# Side-chain swaps in a minibinder for Gll1955

The target is the Gll1955 protein of Gloeobacter.

Target sequence: MNAPPYSLAAKELANAEALQELIISLLVESLEEEQIDPEDIDLRQPLGSYGLSSVQALVLLGKLEKQVGFALSPTVLWNYPTIQALAGWLVEEIEAAAHRQEI

Starting binder sequence: MSELERLIRRLFRILDKISDEELRRFLKRFARNMVEFGESPESYAKFIEAIIDELERRGIDPDVIRELEELYREFERLARQ

Folding the sequences together gives this model.
């Protein structure tokens, strides 16, 4: 379990499509000067292939932390480097935390 | 104090030397997350590599880069024990 308590808002984000859309929006924001069409983003391409530096990817992760409501380790980006993989991992983490803390 | 704890303290001292204030604060926050999560020496080595890449990309803090390269090797050595 991450240091912050699991929240209901994070449970509602236990939806792979919702998380993918969130990550796409953060990626587009990070690449503002590229003016990338969100519809052209490939969920299976590594985030680094879009020209993000390693720290820009960490900035994206930091914004993601604020949205999901719990702290994230930087290792997540190295283990789950695509939007699809990252969203899939987050769904599992949110669901696992929700089961341990059944409301 | 364990060897891992000693290397982590050294990491924070080196991060304090990064010239860009916002980058320094940001990287220290993620380093603190890694401490809280009990991350492995291999994870710290990967984090340091990312920091080196960013400082090189910005063309700043060459002395910090050298110190990070030394620390990277120490975390890699610890990871292989």
């Amino acid at each position: 379990m991450n240091a912050p308590p699991y929240s209901l808002a994070a449970k509602e984000l236990a939806n792979a499509e919702a998380l993918q859309e969130l990550i796409i929006s953060l990626l587009v924001e990070s690449l503002e000067e590229e003016q990338i069409d969100p519809e052209d983003i490939d969920l299976r391409q590594p985030l680094g292939s879009y020209g993000l530096s390693s720290v820009q990817a960490l900035v994206l992760l930091g914004k993601l932390e604020k949205q999901v409501g719990f702290a994230l380790s930087p290792t997540v980006l190295w283990n789950y480097p695509t939007i699809q993989a990252l969203a899939g991992w987050l769904v599992e983490e949110i669901e696992a935390a929700a089961h341990r803390q059944e409301i | 104090m364990s060897e891992l704890e000693r290397l982590i303290r050294r990491l924070f001292r080196i991060l304090d030397k990064i010239s860009d204030e916002e980058l320094r604060r940001f990287l220290k926050r993620f380093a603190r997350n890694m401490v809280e999560f009990g991350e492995s020496p291999e994870s710290y080595a990967k984090f340091i590599e990312a920091i080196i890449d960013e400082l090189e990309r910005r063309g700043i803090d060459p002395d910090v880069i050298r110190e990070l390269e030394e620390l990277y090797r120490e975390f890699e050595r610890l990871a292989r024990q």

Nothing here is measured in a laboratory: every structure and outcome is a computed prediction.

## F to V at position 47

With V in place of F47, the binder is predicted to bind far worse than the starting sequence, which serves as the template. In the binder's third helix, F47 rests against target P74 and W78, whereas the V design yields no reliable model of the complex. A small, branched side chain probably cannot fill the space that the aromatic ring occupies beside these residues. F47 stays.

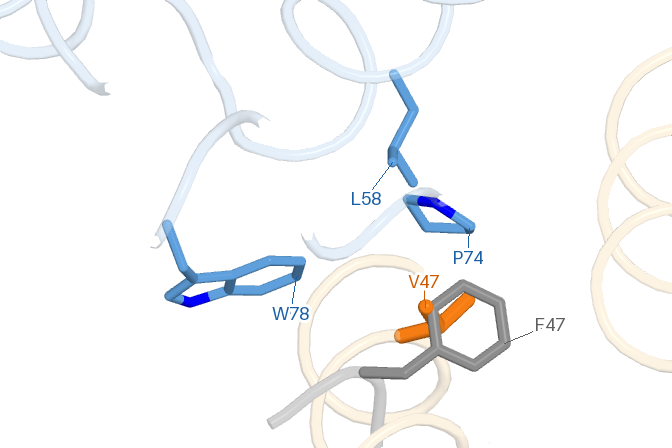
F to V at binder position 47, with the old side chain in gray, the new one in orange and target L58, P74 and W78 in blue. Only one of the repeated predictions is pictured each time, with dashes for its possible hydrogen bonds; the discussion ignores those that don't recur across predictions.

## E to F at position 36

Relative to the template, swapping E36 for F reduces predicted binding. Neither side chain at this position in the second helix makes lasting contact with the target, so the contacts do not explain the loss. The swap is dropped.

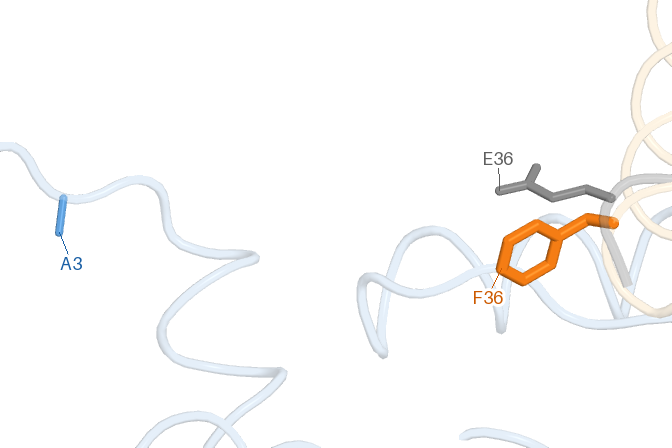
E to F at binder position 36, with target A3.

## F to A at position 37

Benchmarked against the template, the design with A for F37 ranks lower for predicted binding. From the second helix, F37 lies across the target loop of A71, L72 and S73, while A only grazes S73. The lost coverage of the loop probably matters in this template, which keeps F37.

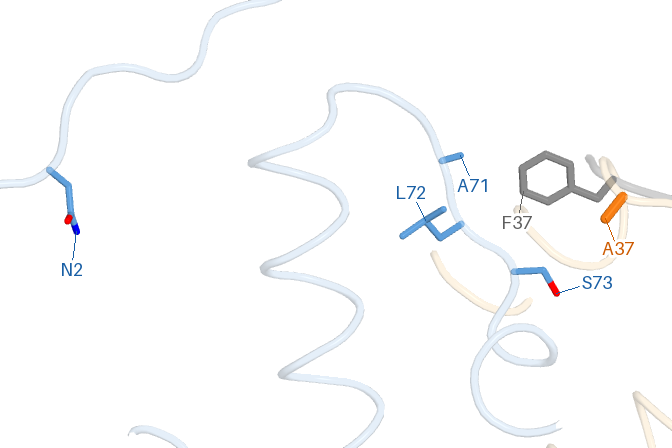
F to A at binder position 37, with target N2, A71, L72 and S73.

## D to A at position 53

With A replacing D53, the binder is expected to bind about as well as the template. D53, in the third helix, only brushes target S54, and A has no consistent contact at all. The carboxylate seems to contribute little here. The template is unchanged.

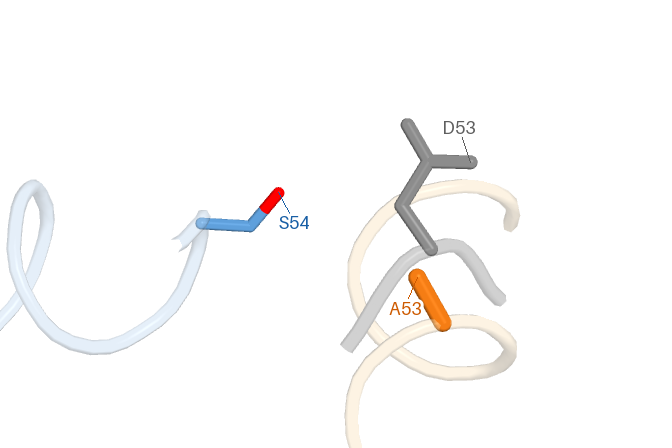
D to A at binder position 53, with target S54.

## E to L at position 54

The effect of swapping E54 for L is to weaken predicted binding. E54, in the third helix, leans on target V55, and with L the complex cannot be modelled with confidence. Although leucine looks a natural partner for valine, the result suggests that the acidic group offers something a hydrocarbon cannot. L is discarded.

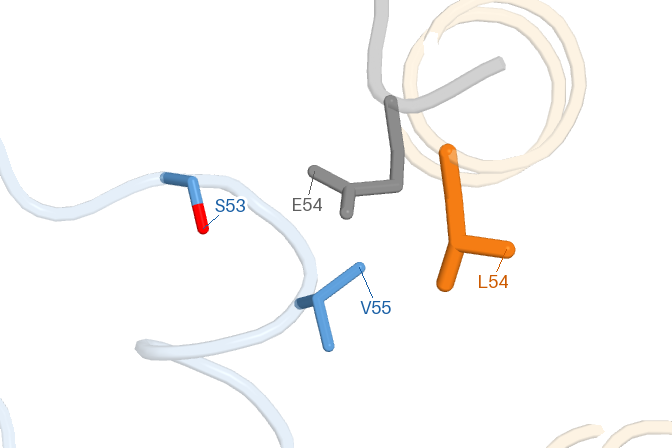
E to L at binder position 54, with target S53 and V55.

## A to M at position 50

Set against the template, the design with M for A50 ranks higher for predicted binding. From the third helix, A50 scarcely reaches target S54, V55 and W78, whereas M settles against S54, L58 and W78. The long, flexible side chain probably fills a partly nonpolar space that alanine leaves open. This design becomes the template.

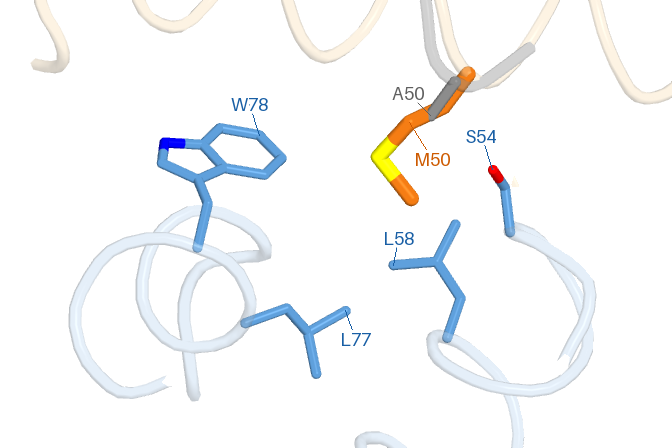
A to M at binder position 50, with target S54, L58, L77 and W78.

## E to L at position 39

With L in place of E39, the binder is predicted to bind far worse than the template. E39 sits in the loop between the second and third helices, where it hydrogen-bonds to target S73 and T75 and rests against T75. The L design has no dependable bound arrangement. Leucine cannot accept hydrogen bonds from these hydroxyl-bearing residues, a likely reason for the loss. E39 stays.

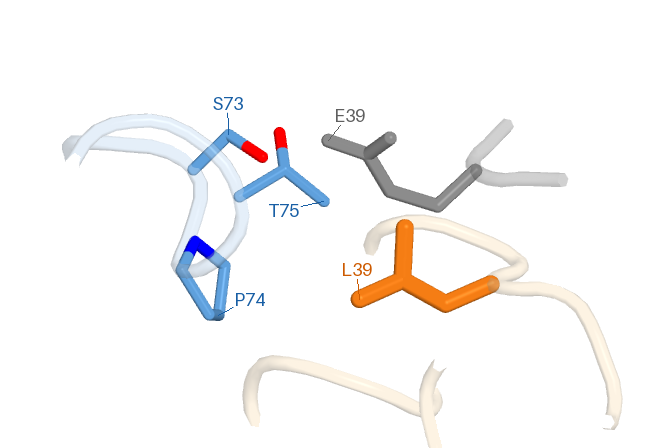
E to L at binder position 39, with target S73, P74 and T75.

## E to R at position 36

Swapping E36 for R does essentially nothing to predicted binding. E36 has no regular partner on the target, and R merely skims A71, while binder N33 gains a close contact with target L72. Tolerance of a reversed charge suggests that this position makes no important electrostatic contribution. The template keeps E36.

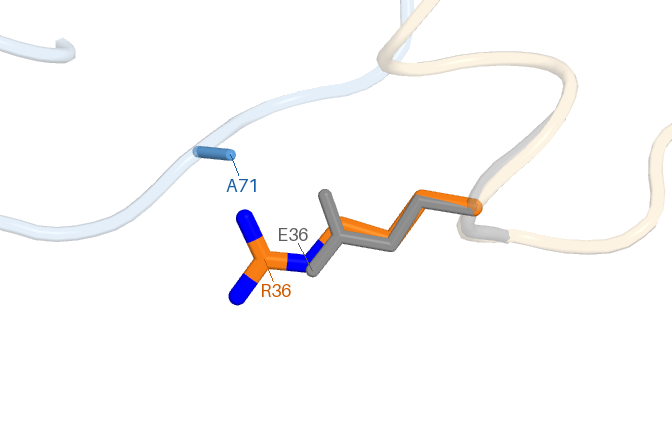
E to R at binder position 36, with target A71.

## E to R at position 54

Compared with the template, the design with R for E54 ranks far lower for predicted binding. E54 lies against target V55, but with R no trustworthy complex emerges. Since both a nonpolar and a positive replacement lose ground, this site plausibly favors a negative charge. The swap is dropped.

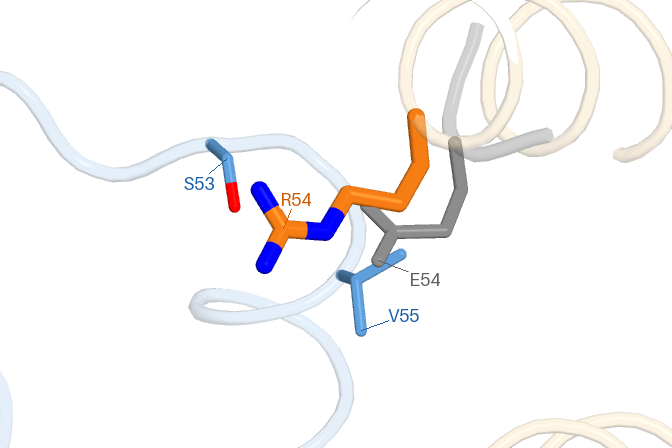
E to R at binder position 54, with target S53 and V55.

## E to N at position 39

With N replacing E39, the binder is expected to bind far worse than the template. Where E hydrogen-bonds to target S73 and T75, N leaves the binder's placement uncertain. Asparagine can form hydrogen bonds, but it is shorter and uncharged, so polarity alone appears insufficient. This swap cannot separate reach from charge, and E39 is retained.

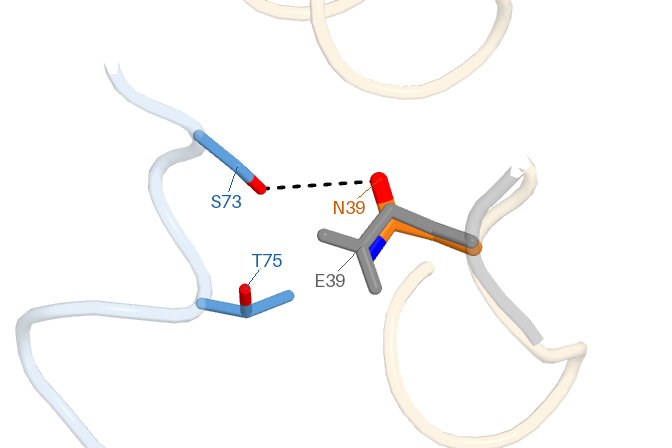
E to N at binder position 39, with target S73 and T75.

## F to Y at position 30

Relative to the template, swapping F30 for Y sharply reduces predicted binding. F30, in the second helix, nestles among target L58, L61, E65 and P74, and the Y design gives no convincing bound structure. Tyrosine adds only a hydroxyl, but in a snug, largely nonpolar pocket that group may lack both room and a suitable hydrogen-bond partner. F30 stays.

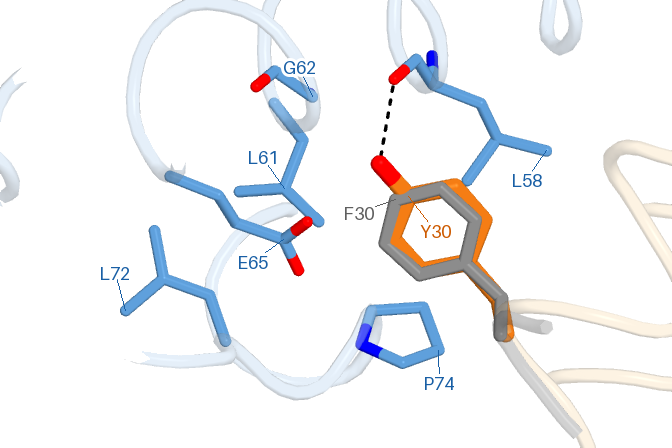
F to Y at binder position 30, with target L58, L61, G62, E65, L72 and P74.

## S to D at position 43

Benchmarked against the template, the design with D for S43 ranks higher for predicted binding. In the third helix, S43 makes only glancing contact with target T75 and W78. D fits against T75 and hydrogen-bonds to W78. Tryptophan's ring NH is a good donor for a carboxylate, and aspartate's extra reach probably helps it engage both residues. D43 joins M50 in the template.

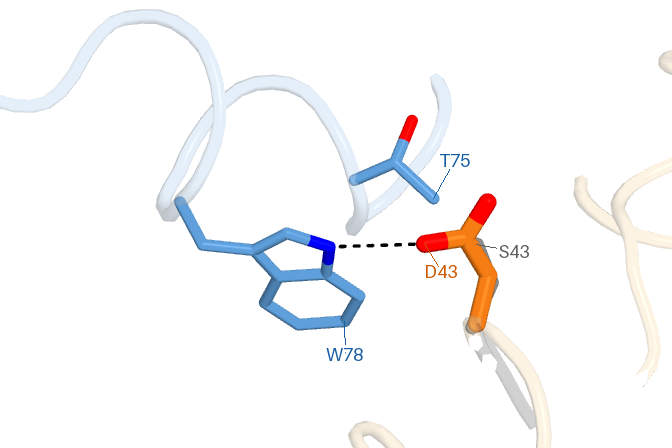
S to D at binder position 43, with target T75 and W78.

## E to Q at position 39

With Q in place of E39, the binder is predicted to bind worse than the template. Q preserves the hydrogen bonds to target S73 and T75 and the close fit against T75, so the contacts alone do not account for the decline. A charged carboxylate generally accepts stronger hydrogen bonds than an amide does. Taken with the larger losses for L and N, this suggests that both length and charge matter. E39 remains.

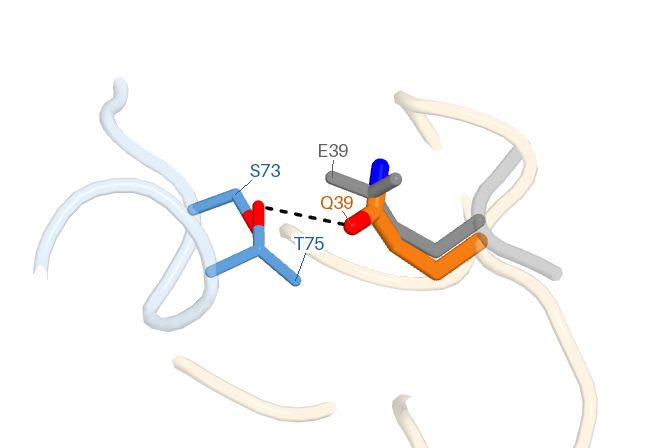
E to Q at binder position 39, with target S73 and T75.

## F to I at position 26

The effect of swapping F26 for I is to improve predicted binding. Both side chains, projecting from the second helix, lie against target L58 and V59. The compact aliphatic group may fit this nonpolar surface more comfortably than a flat ring, though the unchanged partners leave the cause open. I26 is carried into the template.

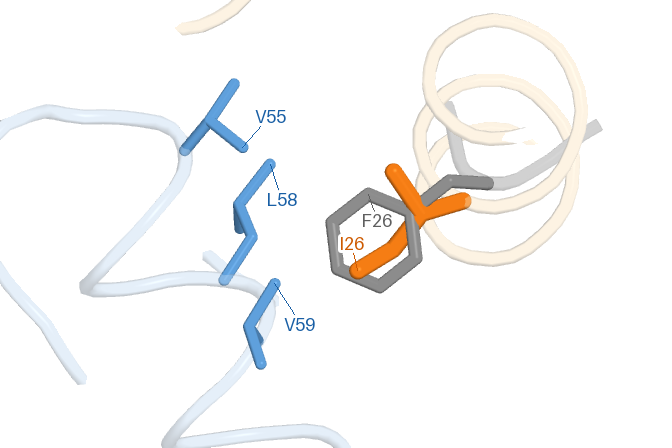
F to I at binder position 26, with target V55, L58 and V59.

## N to P at position 33

Set against the template, the design with P for N33 ranks far lower for predicted binding. From the second helix, N33 hydrogen-bonds to target E65 and to the backbone of L72, and also rests against L72. P retains only faint contact with L72 and S73. Proline cannot donate hydrogen bonds and tends to distort helices, and either property could contribute. N33 stays.

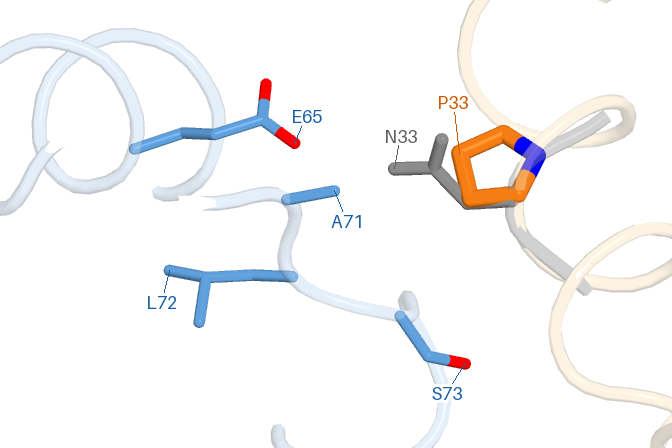
N to P at binder position 33, with target E65, A71, L72 and S73.

## L to A at position 27

With A replacing L27, the binder is expected to bind about as well as the template. L27, in the second helix, only grazes target L58, and A makes no persistent contact. So marginal a contact apparently costs little to remove. The template keeps L27.

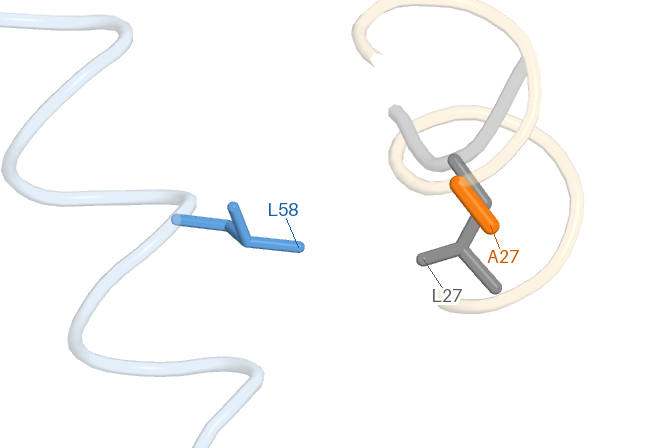
L to A at binder position 27, with target L58.

## F to A at position 37

Swapping F37 for A, now in a template carrying I26, D43 and M50, does essentially nothing to predicted binding. As before, the ring's contact with target A71, L72 and S73 shrinks to a light touch on S73. The same swap lowers predicted binding in the starting sequence, so the intervening changes may have made the ring less necessary, although none can be singled out. F37 is kept.

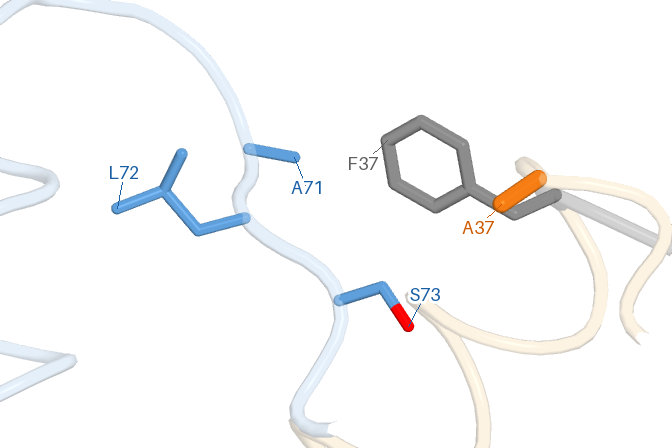
F to A at binder position 37, with target A71, L72 and S73.

## K to L at position 28

Compared with the template, the design with L for K28 ranks about equally for predicted binding. Neither residue engages the target from this spot in the second helix, which is probably why trading a charge for a hydrocarbon matters so little. The swap is not adopted.

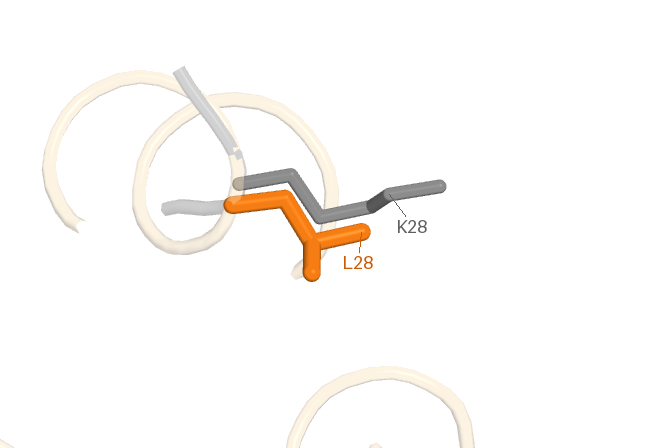
K to L at binder position 28, with no target residue near enough to draw.

## E to D at position 54

With D in place of E54, the binder is predicted to bind better than the template. E rests against target V55. D keeps that contact and adds hydrogen bonds to S53 and S54, including bonds to the backbone of S54 and V55. These residues lie at the start of a target helix, where free backbone NH groups welcome a negative charge. The shorter side chain probably positions its carboxylate to cap the helix, something neither L nor R can do.

Elsewhere, binder M50 gains a backbone hydrogen bond to target S54 and a contact with L77, and binder R58 meets target V55, while binder I26 loses touch with V59. These shifts may share in the effect. D54 enters the template.

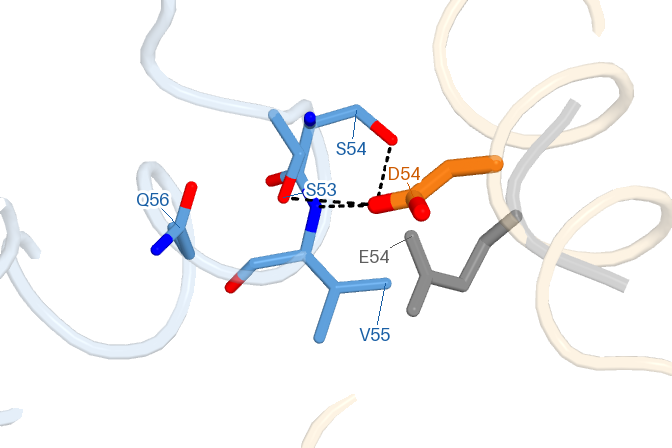
E to D at binder position 54, with target S53, S54, V55 and Q56.

## The resulting design

The best design overall combines F to I at position 26, S to D at position 43, A to M at position 50 and E to D at position 54. It ranks far above the starting binder for predicted binding, and its interface is modelled with confidence.

Final binder sequence: MSELERLIRRLFRILDKISDEELRRILKRFARNMVEFGESPEDYAKFIEMIIDDLERRGIDPDVIRELEELYREFERLARQ

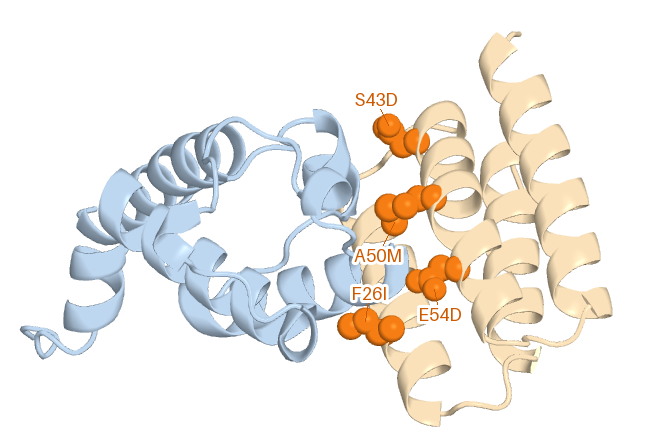
The final complex, with the target in pale blue, the binder in pale orange and the side chains that differ from the start as orange spheres.

## What the target asks of a binder

The predictions favor close nonpolar packing over the target surface formed by L58, L61, P74, L77 and W78. On the binder, this means F at position 30, a large ring such as F at position 47, the reach of M at position 50, and I in preference to F at position 26.

Around that core, they favor well-placed polar groups. Binder E39 supplies a long acidic side chain for target S73 and T75, and D54 a short one for the helix start at S53, S54 and V55. D43 sits against target T75, though its hydrogen bond to W78 is not evident in the final model. Binder N33 links target E65 with the L72 backbone. Binder R29 forms a salt bridge with E65, while M34 meets P74 and K46 meets W78, but no swap tests these residues.

Binder positions 27, 28 and 53 tolerate the swaps tried, position 36 tolerates R but not F, and the value of F37 depends on the template. The predictions argue against adding a hydroxyl to the ring at position 30, shrinking position 47 to V, putting proline at position 33, and giving up the negative charge at position 39 or 54.